A binder for this site on a Streptomyces restriction endonuclease has to satisfy two kinds of chemistry at once. The mostly helical surface mixes leucine, methionine, alanine and glycine with charged aspartate, glutamate and arginine, so covering the nonpolar parts risks burying a charge without a partner. All structures and binding effects described here are computed, and none has been measured.

Target sequence: MWDCAECIRRYEAMKHVQAVIAGLTAEDPGVDWDVTDSIVATQINLSRHIADAHREALPDWDDTCGTCADHRTTLERTGRRTPDLLPGAVMAAEEHRARHLFAPPRVVGLL

Starting binder sequence: SRLLKIVFRKIKIFLLEFSSTIPFAKRKGISKKKVHEFLLENLMDVVKRELPLSKGQIKEVKKFSSKELKKDINRVL

In silico complex, binder last:
Amino acid sequence: MWDCAECIRRYEAMKHVQAVIAGLTAEDPGVDWDVTDSIVATQINLSRHIADAHREALPDWDDTCGTCADHRTTLERTGRRTPDLLPGAVMAAEEHRARHLFAPPRVVGLL
Amino acid sequence: SRLLKIVFRKIKIFLLEFSSTIPFAKRKGISKKKVHEFLLENLMDVVKRELPLSKGQIKEVKKFSSKELKKDINRVL
Repeated sequence: MWDCAECIRRYEAMKHVQAVIAGLTAEDPGVDWDVTDSIVATQINLSRHIADAHREALPDWDDTCGTCADHRTTLERTGRRTPDLLPGAVMAAEEHRARHLFAPPRVVGLL
Repeated sequence: SRLLKIVFRKIKIFLLEFSSTIPFAKRKGISKKKVHEFLLENLMDVVKRELPLSKGQIKEVKKFSSKELKKDINRVL
């Protein structure tokens, strides 16, 4: 995973966007820059790659994460009520689980 | 309208989180109605967990969210 060139490339792209946005915020701190979706998009690009290429590295559900709980609820309900959508719901859940691998301070602070 | 601004931002992020699910649904020929119901139900679970809403506000948010999700689904599918 961390010796994967594509993981490194996507991680660096994510950090670049974060640095650009931090710079914009510092120059005009009174402006509400609606840039959250740009940050989330770069996180999803990395998490999608990890889920596709490194599925064995996906962490288990985090019981303290509300979004994990939401995905678990979605998977159970989808399997029961709209099973033809279940593989699509699984993709989203796996991408979320991958995000825990690079979620900023907690993951960094462990290293 | 502060509430609806917050909800609108949550919808944008929510759609990004399910951005792999929507193309999957298109490839499998899953109806727009099923996709809409799936997204709305899951979005309302998130909104109810994160925001302290009255019953009247839940109805208002659901109506707004239903309209916004339908627009986004029609644009993509």

The starting design, a 77-residue minibinder, is the first running best. It meets the target mainly through helix 1 and helix 2.

## Candidate 1: L43V

With L43V, the binder is predicted to bind worse. Neither leucine nor valine at this helix 2 position holds a contact with the target. Elsewhere, binder R9 trades a salt bridge with target D32 for a hydrogen bond to target T36. The smaller, β-branched valine may support the binder's own helix less well, but the contacts do not settle the cause. L43 stays.

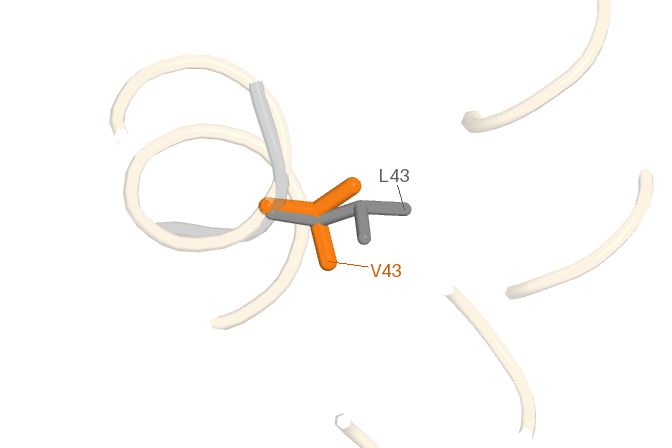
L43V, with the old side chain in gray and the new in orange; target residues, blue in close-ups, are too distant to appear here. Only one of the repeated predictions is pictured each time, with dashes for its possible hydrogen bonds; the text follows the consensus of the predictions, so the two can differ.

## Candidate 2: E50L

E50L makes the modelled interaction stronger. The glutamate on helix 2 has no stable partner, whereas leucine rests against L111, the target's last residue. Replacing an unused charge with a nonpolar contact is the likely benefit. This candidate becomes the running best.

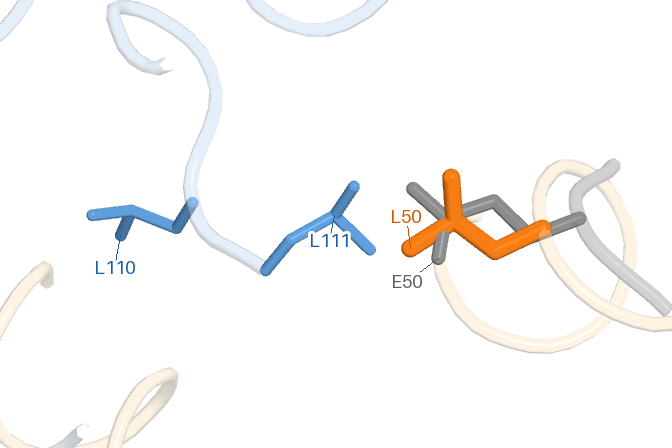
E50L beside target L110 and L111.

## Candidate 3: F18Q/V46T

The pair F18Q/V46T is predicted to bind far worse. On helix 1, F18 lies against target H71 and A92, while glutamine only grazes A92. On helix 2, T46 adds a hydrogen bond to target D70, which valine hardly reaches. Binder S20 also loses its hydrogen bond to target R48, and binder L50 leaves target L111. These losses may together outweigh the new bond, but neither change can be blamed alone. The candidate is dropped.

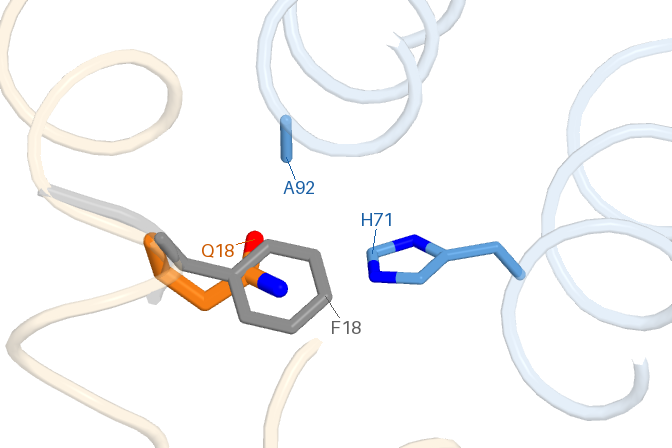
F18Q with target H71 and A92.

## Candidate 4: E17L/F18Q

The modelled interaction gets stronger with E17L/F18Q. Binder E17, on helix 1, gives up a salt bridge with target R99, a hydrogen bond to H71 and packing against H71 and L110. Leucine instead settles against target I44 and L111. Binder Q18 has no lasting contact, and binder L50 again leaves target L111.

Since F18Q also appears in the previous candidate, E17L is the likelier source of the gain, although it is never tested alone. Covering nonpolar side chains may be worth more here than a salt bridge that competes with water. Both changes enter the running best.

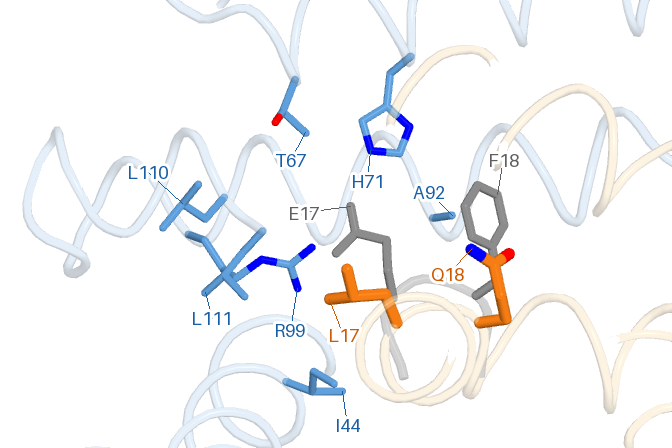
E17L/F18Q among target I44, H71, A92, R99, L110 and L111.

## Candidate 5: K10I

K10I leaves predicted binding about the same. Lysine at this helix 1 position has no regular partner, and isoleucine only brushes target L111. Nearby, binder I13 gains packing against target V40 and L111, but the rearrangement brings no clear benefit. The running best keeps K10.

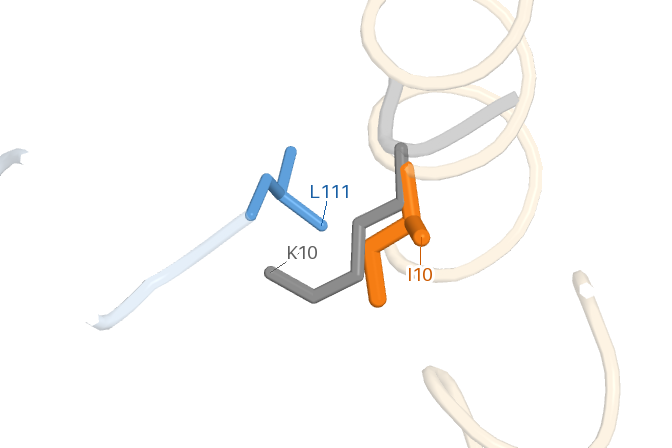
K10I near target L111.

## Candidate 6: F24Y/A25G

Together, F24Y/A25G make the modelled interaction much weaker. F24, on helix 1, spreads across target L85, P87 and G88, whereas tyrosine keeps only P87. Binder position 25 skims target L85 as either alanine or glycine, and binder T21 loses its packing against target G88. The added hydroxyl may sit poorly on this nonpolar patch, or glycine may loosen the helix; this candidate cannot separate the two. Neither change is kept.

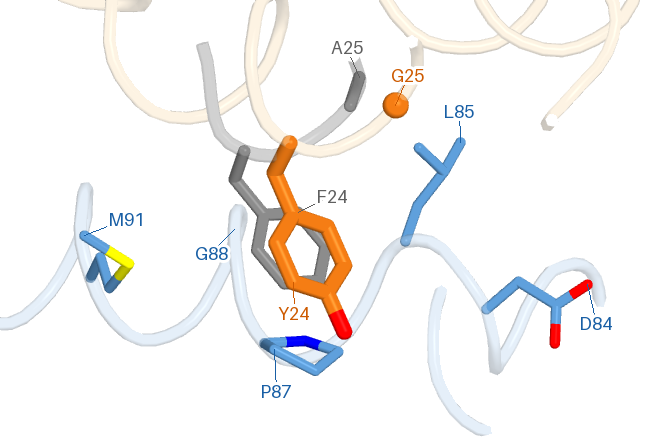
F24Y/A25G with target D84, L85, P87, G88 and M91.

## Candidate 7: Q18Y/P23A/V46T

The design carrying Q18Y/P23A/V46T is predicted to bind better. Tyrosine returns a ring to binder position 18 and packs against target A92, which glutamine does not hold. T46 again forms a hydrogen bond to target D70. Position 23 stays out of contact, though alanine should suit helix 1 better than proline. Binder S20 also regains its hydrogen bond to target R48, and binder T21 picks up target L85. Any of the three changes could contribute, and all pass into the running best.

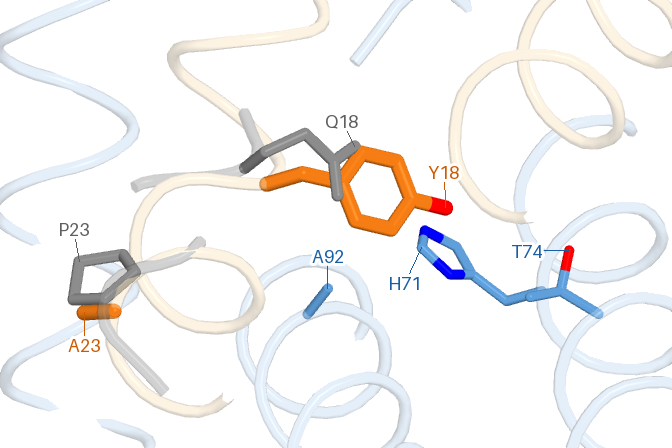
Q18Y and P23A with target H71, T74 and A92.

## Candidate 8: R9M/S20T/K34M

Predicted binding is far worse after R9M/S20T/K34M. In the running best, R9 leans on target W33, and S20 hydrogen-bonds to target R48 and E95 while touching M91. Binder K34 meets target T82 and forms a salt bridge with D84. The altered binder cannot be placed reliably on the target, so there are no new contacts to interpret. Threonine's extra methyl might crowd the serine's polar site, but that is conjecture. All three changes are discarded.

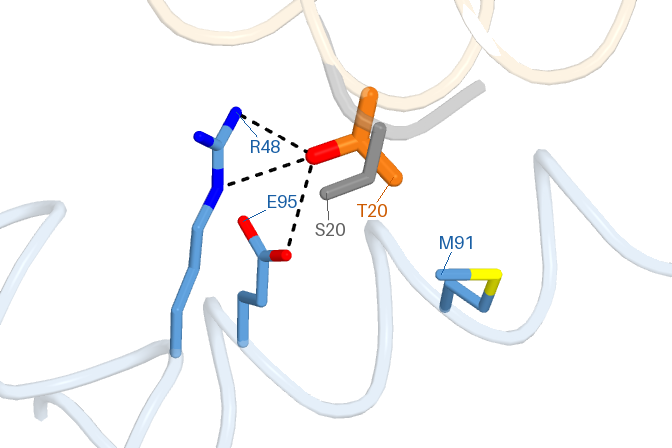
S20T with target R48, M91 and E95.

## Candidate 9: R9L/S19A

R9L/S19A makes no appreciable difference to the modelled interaction. Leucine loses the arginine's contact with target W33, and alanine cannot form the serine's hydrogen bond to target R48. Both helix 1 contacts therefore look dispensable, perhaps in the second case because binder S20 also engages that arginine. The running best is unchanged.

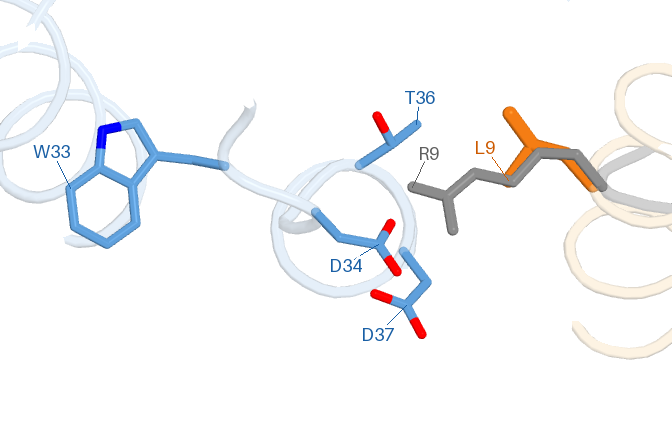
R9L near target W33, D34, T36 and D37.

## Candidate 10: I13N/R49L

The modelled interaction gets weaker with I13N/R49L. Binder position 13, on helix 1, makes only glancing contacts before and after. On helix 2, R49 forms a salt bridge with target D70, hydrogen-bonds to T67 and lies against G66; leucine keeps only the G66 contact. The bond from binder T46 to target D70 disappears too. Loss of this polar network is the more plausible cause, though I13N may contribute. Neither change goes forward.

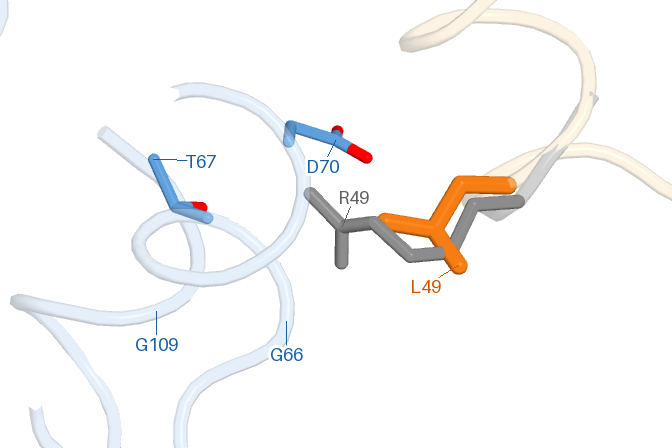
R49L with target G66, T67, D70 and G109.

## Candidate 11: F24L

F24L is predicted to bind about as well as the running best. Leucine keeps the contact with target P87 but gives up those with L85 and G88, so an aromatic ring seems unnecessary here. Tyrosine in candidate 6 loses the same contacts, which suggests that their loss alone does not explain that large drop. F24 is retained.

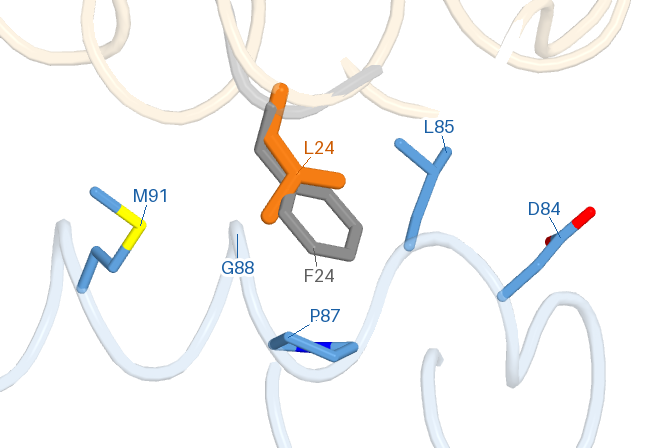
F24L beside target L85, P87, G88 and M91.

## Candidate 12: T21Q

T21Q weakens the modelled interaction sharply. Threonine on helix 1 fits against target L85 and G88 and hydrogen-bonds to the G88 backbone. Glutamine touches G88 and A92 but loses that bond, while binder Y18, S20 and F24 lose packing against target A92, M91 and L85, respectively. A glycine lets a partner helix come close, and the longer side chain probably disturbs that fit. T21 stays.

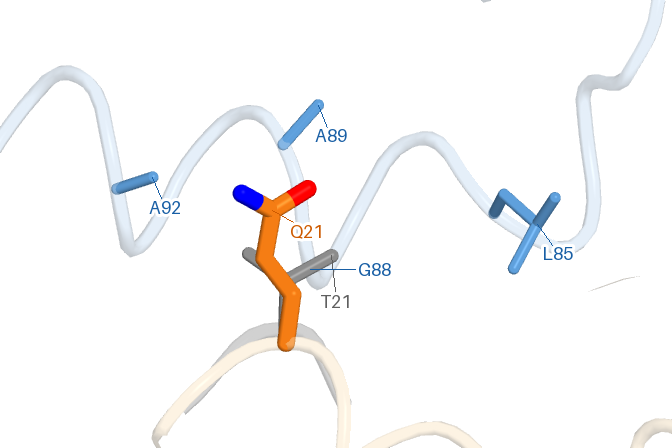
T21Q with target L85, G88, A89 and A92.

## Candidate 13: F38L

With F38L, the design is predicted to bind worse. The phenylalanine on helix 2 spans target T74, T78, L85 and A89, whereas leucine reaches only R77 and T78. It appears too small to fill the same space, and a new salt bridge between binder E37 and target R81 does not make up the difference. The change is dropped.

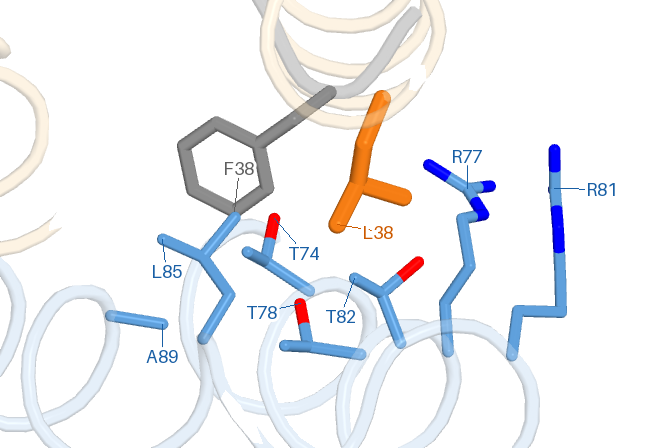
F38L among target T74, R77, T78, L85 and A89.

## Candidate 14: F24M/K34S

Predicted binding holds roughly level with F24M/K34S. Methionine covers target L85, P87 and G88, as phenylalanine does, and adds M91. Serine on helix 2 gives up the lysine's salt bridge with target D84 and its contact with T82. Either both changes are harmless or a gain offsets a loss. The running best stands.

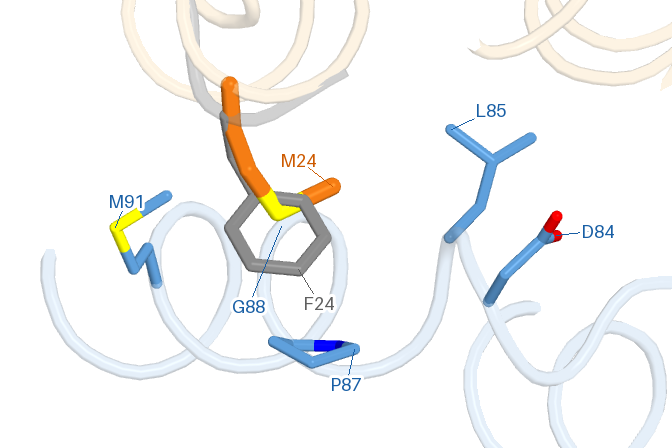
F24M with target L85, P87, G88 and M91.

## Candidate 15: F38Y

F38Y is predicted to bind far worse. Tyrosine gains a hydrogen bond to target T78 and still meets T78 and L85, but loses T74 and A89. On helix 1, binder Y18, S20 and T21 each lose packing as well. Making room for the hydroxyl may shift the binder as a whole, at a cost the new bond cannot repay. F38 remains.

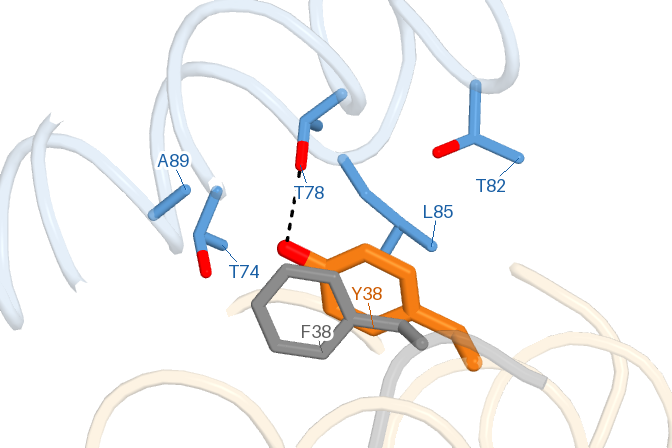
F38Y among target T74, T78, T82, L85 and A89.

## Candidate 16: F24M/K34H/T46K

The modelled interaction becomes much weaker with F24M/K34H/T46K. Methionine now meets target L85 and M91 but not P87 or G88. Histidine replaces the salt bridge to target D84 with a hydrogen bond and rests on L85. Lysine at binder position 46 abandons target D70 for the backbone of L110, and binder Y18, S20 and T21 again lose packing. Because candidate 14 tolerates F24M and the loss of K34, suspicion falls on T46K or the histidine, though neither is isolated. None of these changes is kept.

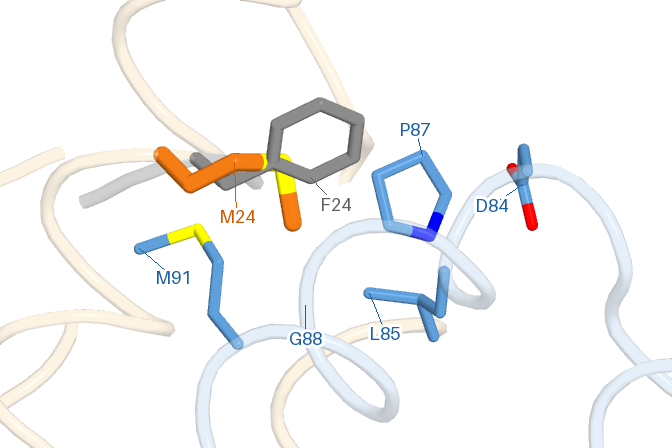
F24M near target D84, L85, P87, G88 and M91.

## The final design and what this target wants

Candidate 7 is the best overall and is predicted to bind far better than the starting design, from which it differs by E17L/F18Y/P23A/V46T/E50L.

Final binder sequence: SRLLKIVFRKIKIFLLLYSSTIAFAKRKGISKKKVHEFLLENLMDTVKRLLPLSKGQIKEVKKFSSKELKKDINRVL

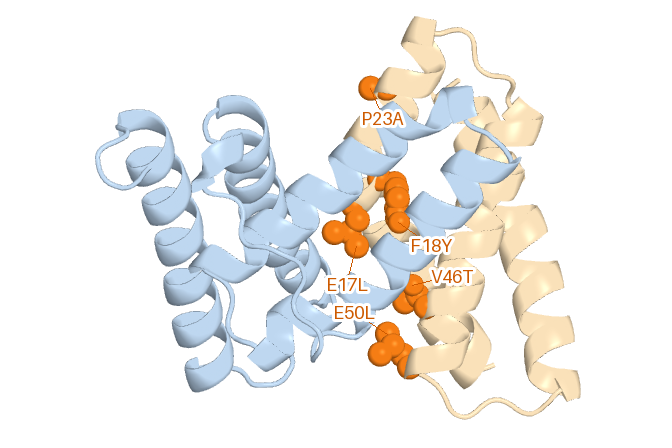
The final complex, with the target in pale blue, the binder in pale orange and side chains that differ from the start as orange spheres.

The predictions favor a close fit around target L85, G88 and A89. The clearest evidence is for binder T21, a short side chain that bonds to the target backbone, and F38, whose plain aromatic ring does better than leucine or tyrosine. Binder position 24 is more forgiving, accepting leucine and, alongside K34S, methionine.

They also favor leucines at binder positions 17 and 50, which in the final complex cover target I44 and L111, and target L110, respectively. Y18 against target A92 and a helix-friendly A23 are supported only as part of a combination.

Around these nonpolar contacts, the preferred design pairs binder T46 and R49 with target D70, and binder S20 with target R48 and E95, although the evidence comes from grouped changes. Binder E41, N42 and D45 engage target R77, and binder I30 covers target D84 and L85, but none of these is tested. Binder R9, K10 and S19 appear to matter little.

The predictions argue against a longer side chain at position 21, a smaller or hydroxyl-bearing one at 38, and valine at 43, even though that position lies outside the interface. More tentatively, they disfavor F24Y combined with A25G, and leaving target D70 without a partner. An added hydrogen bond or salt bridge is no assurance of better predicted binding when the surrounding packing suffers.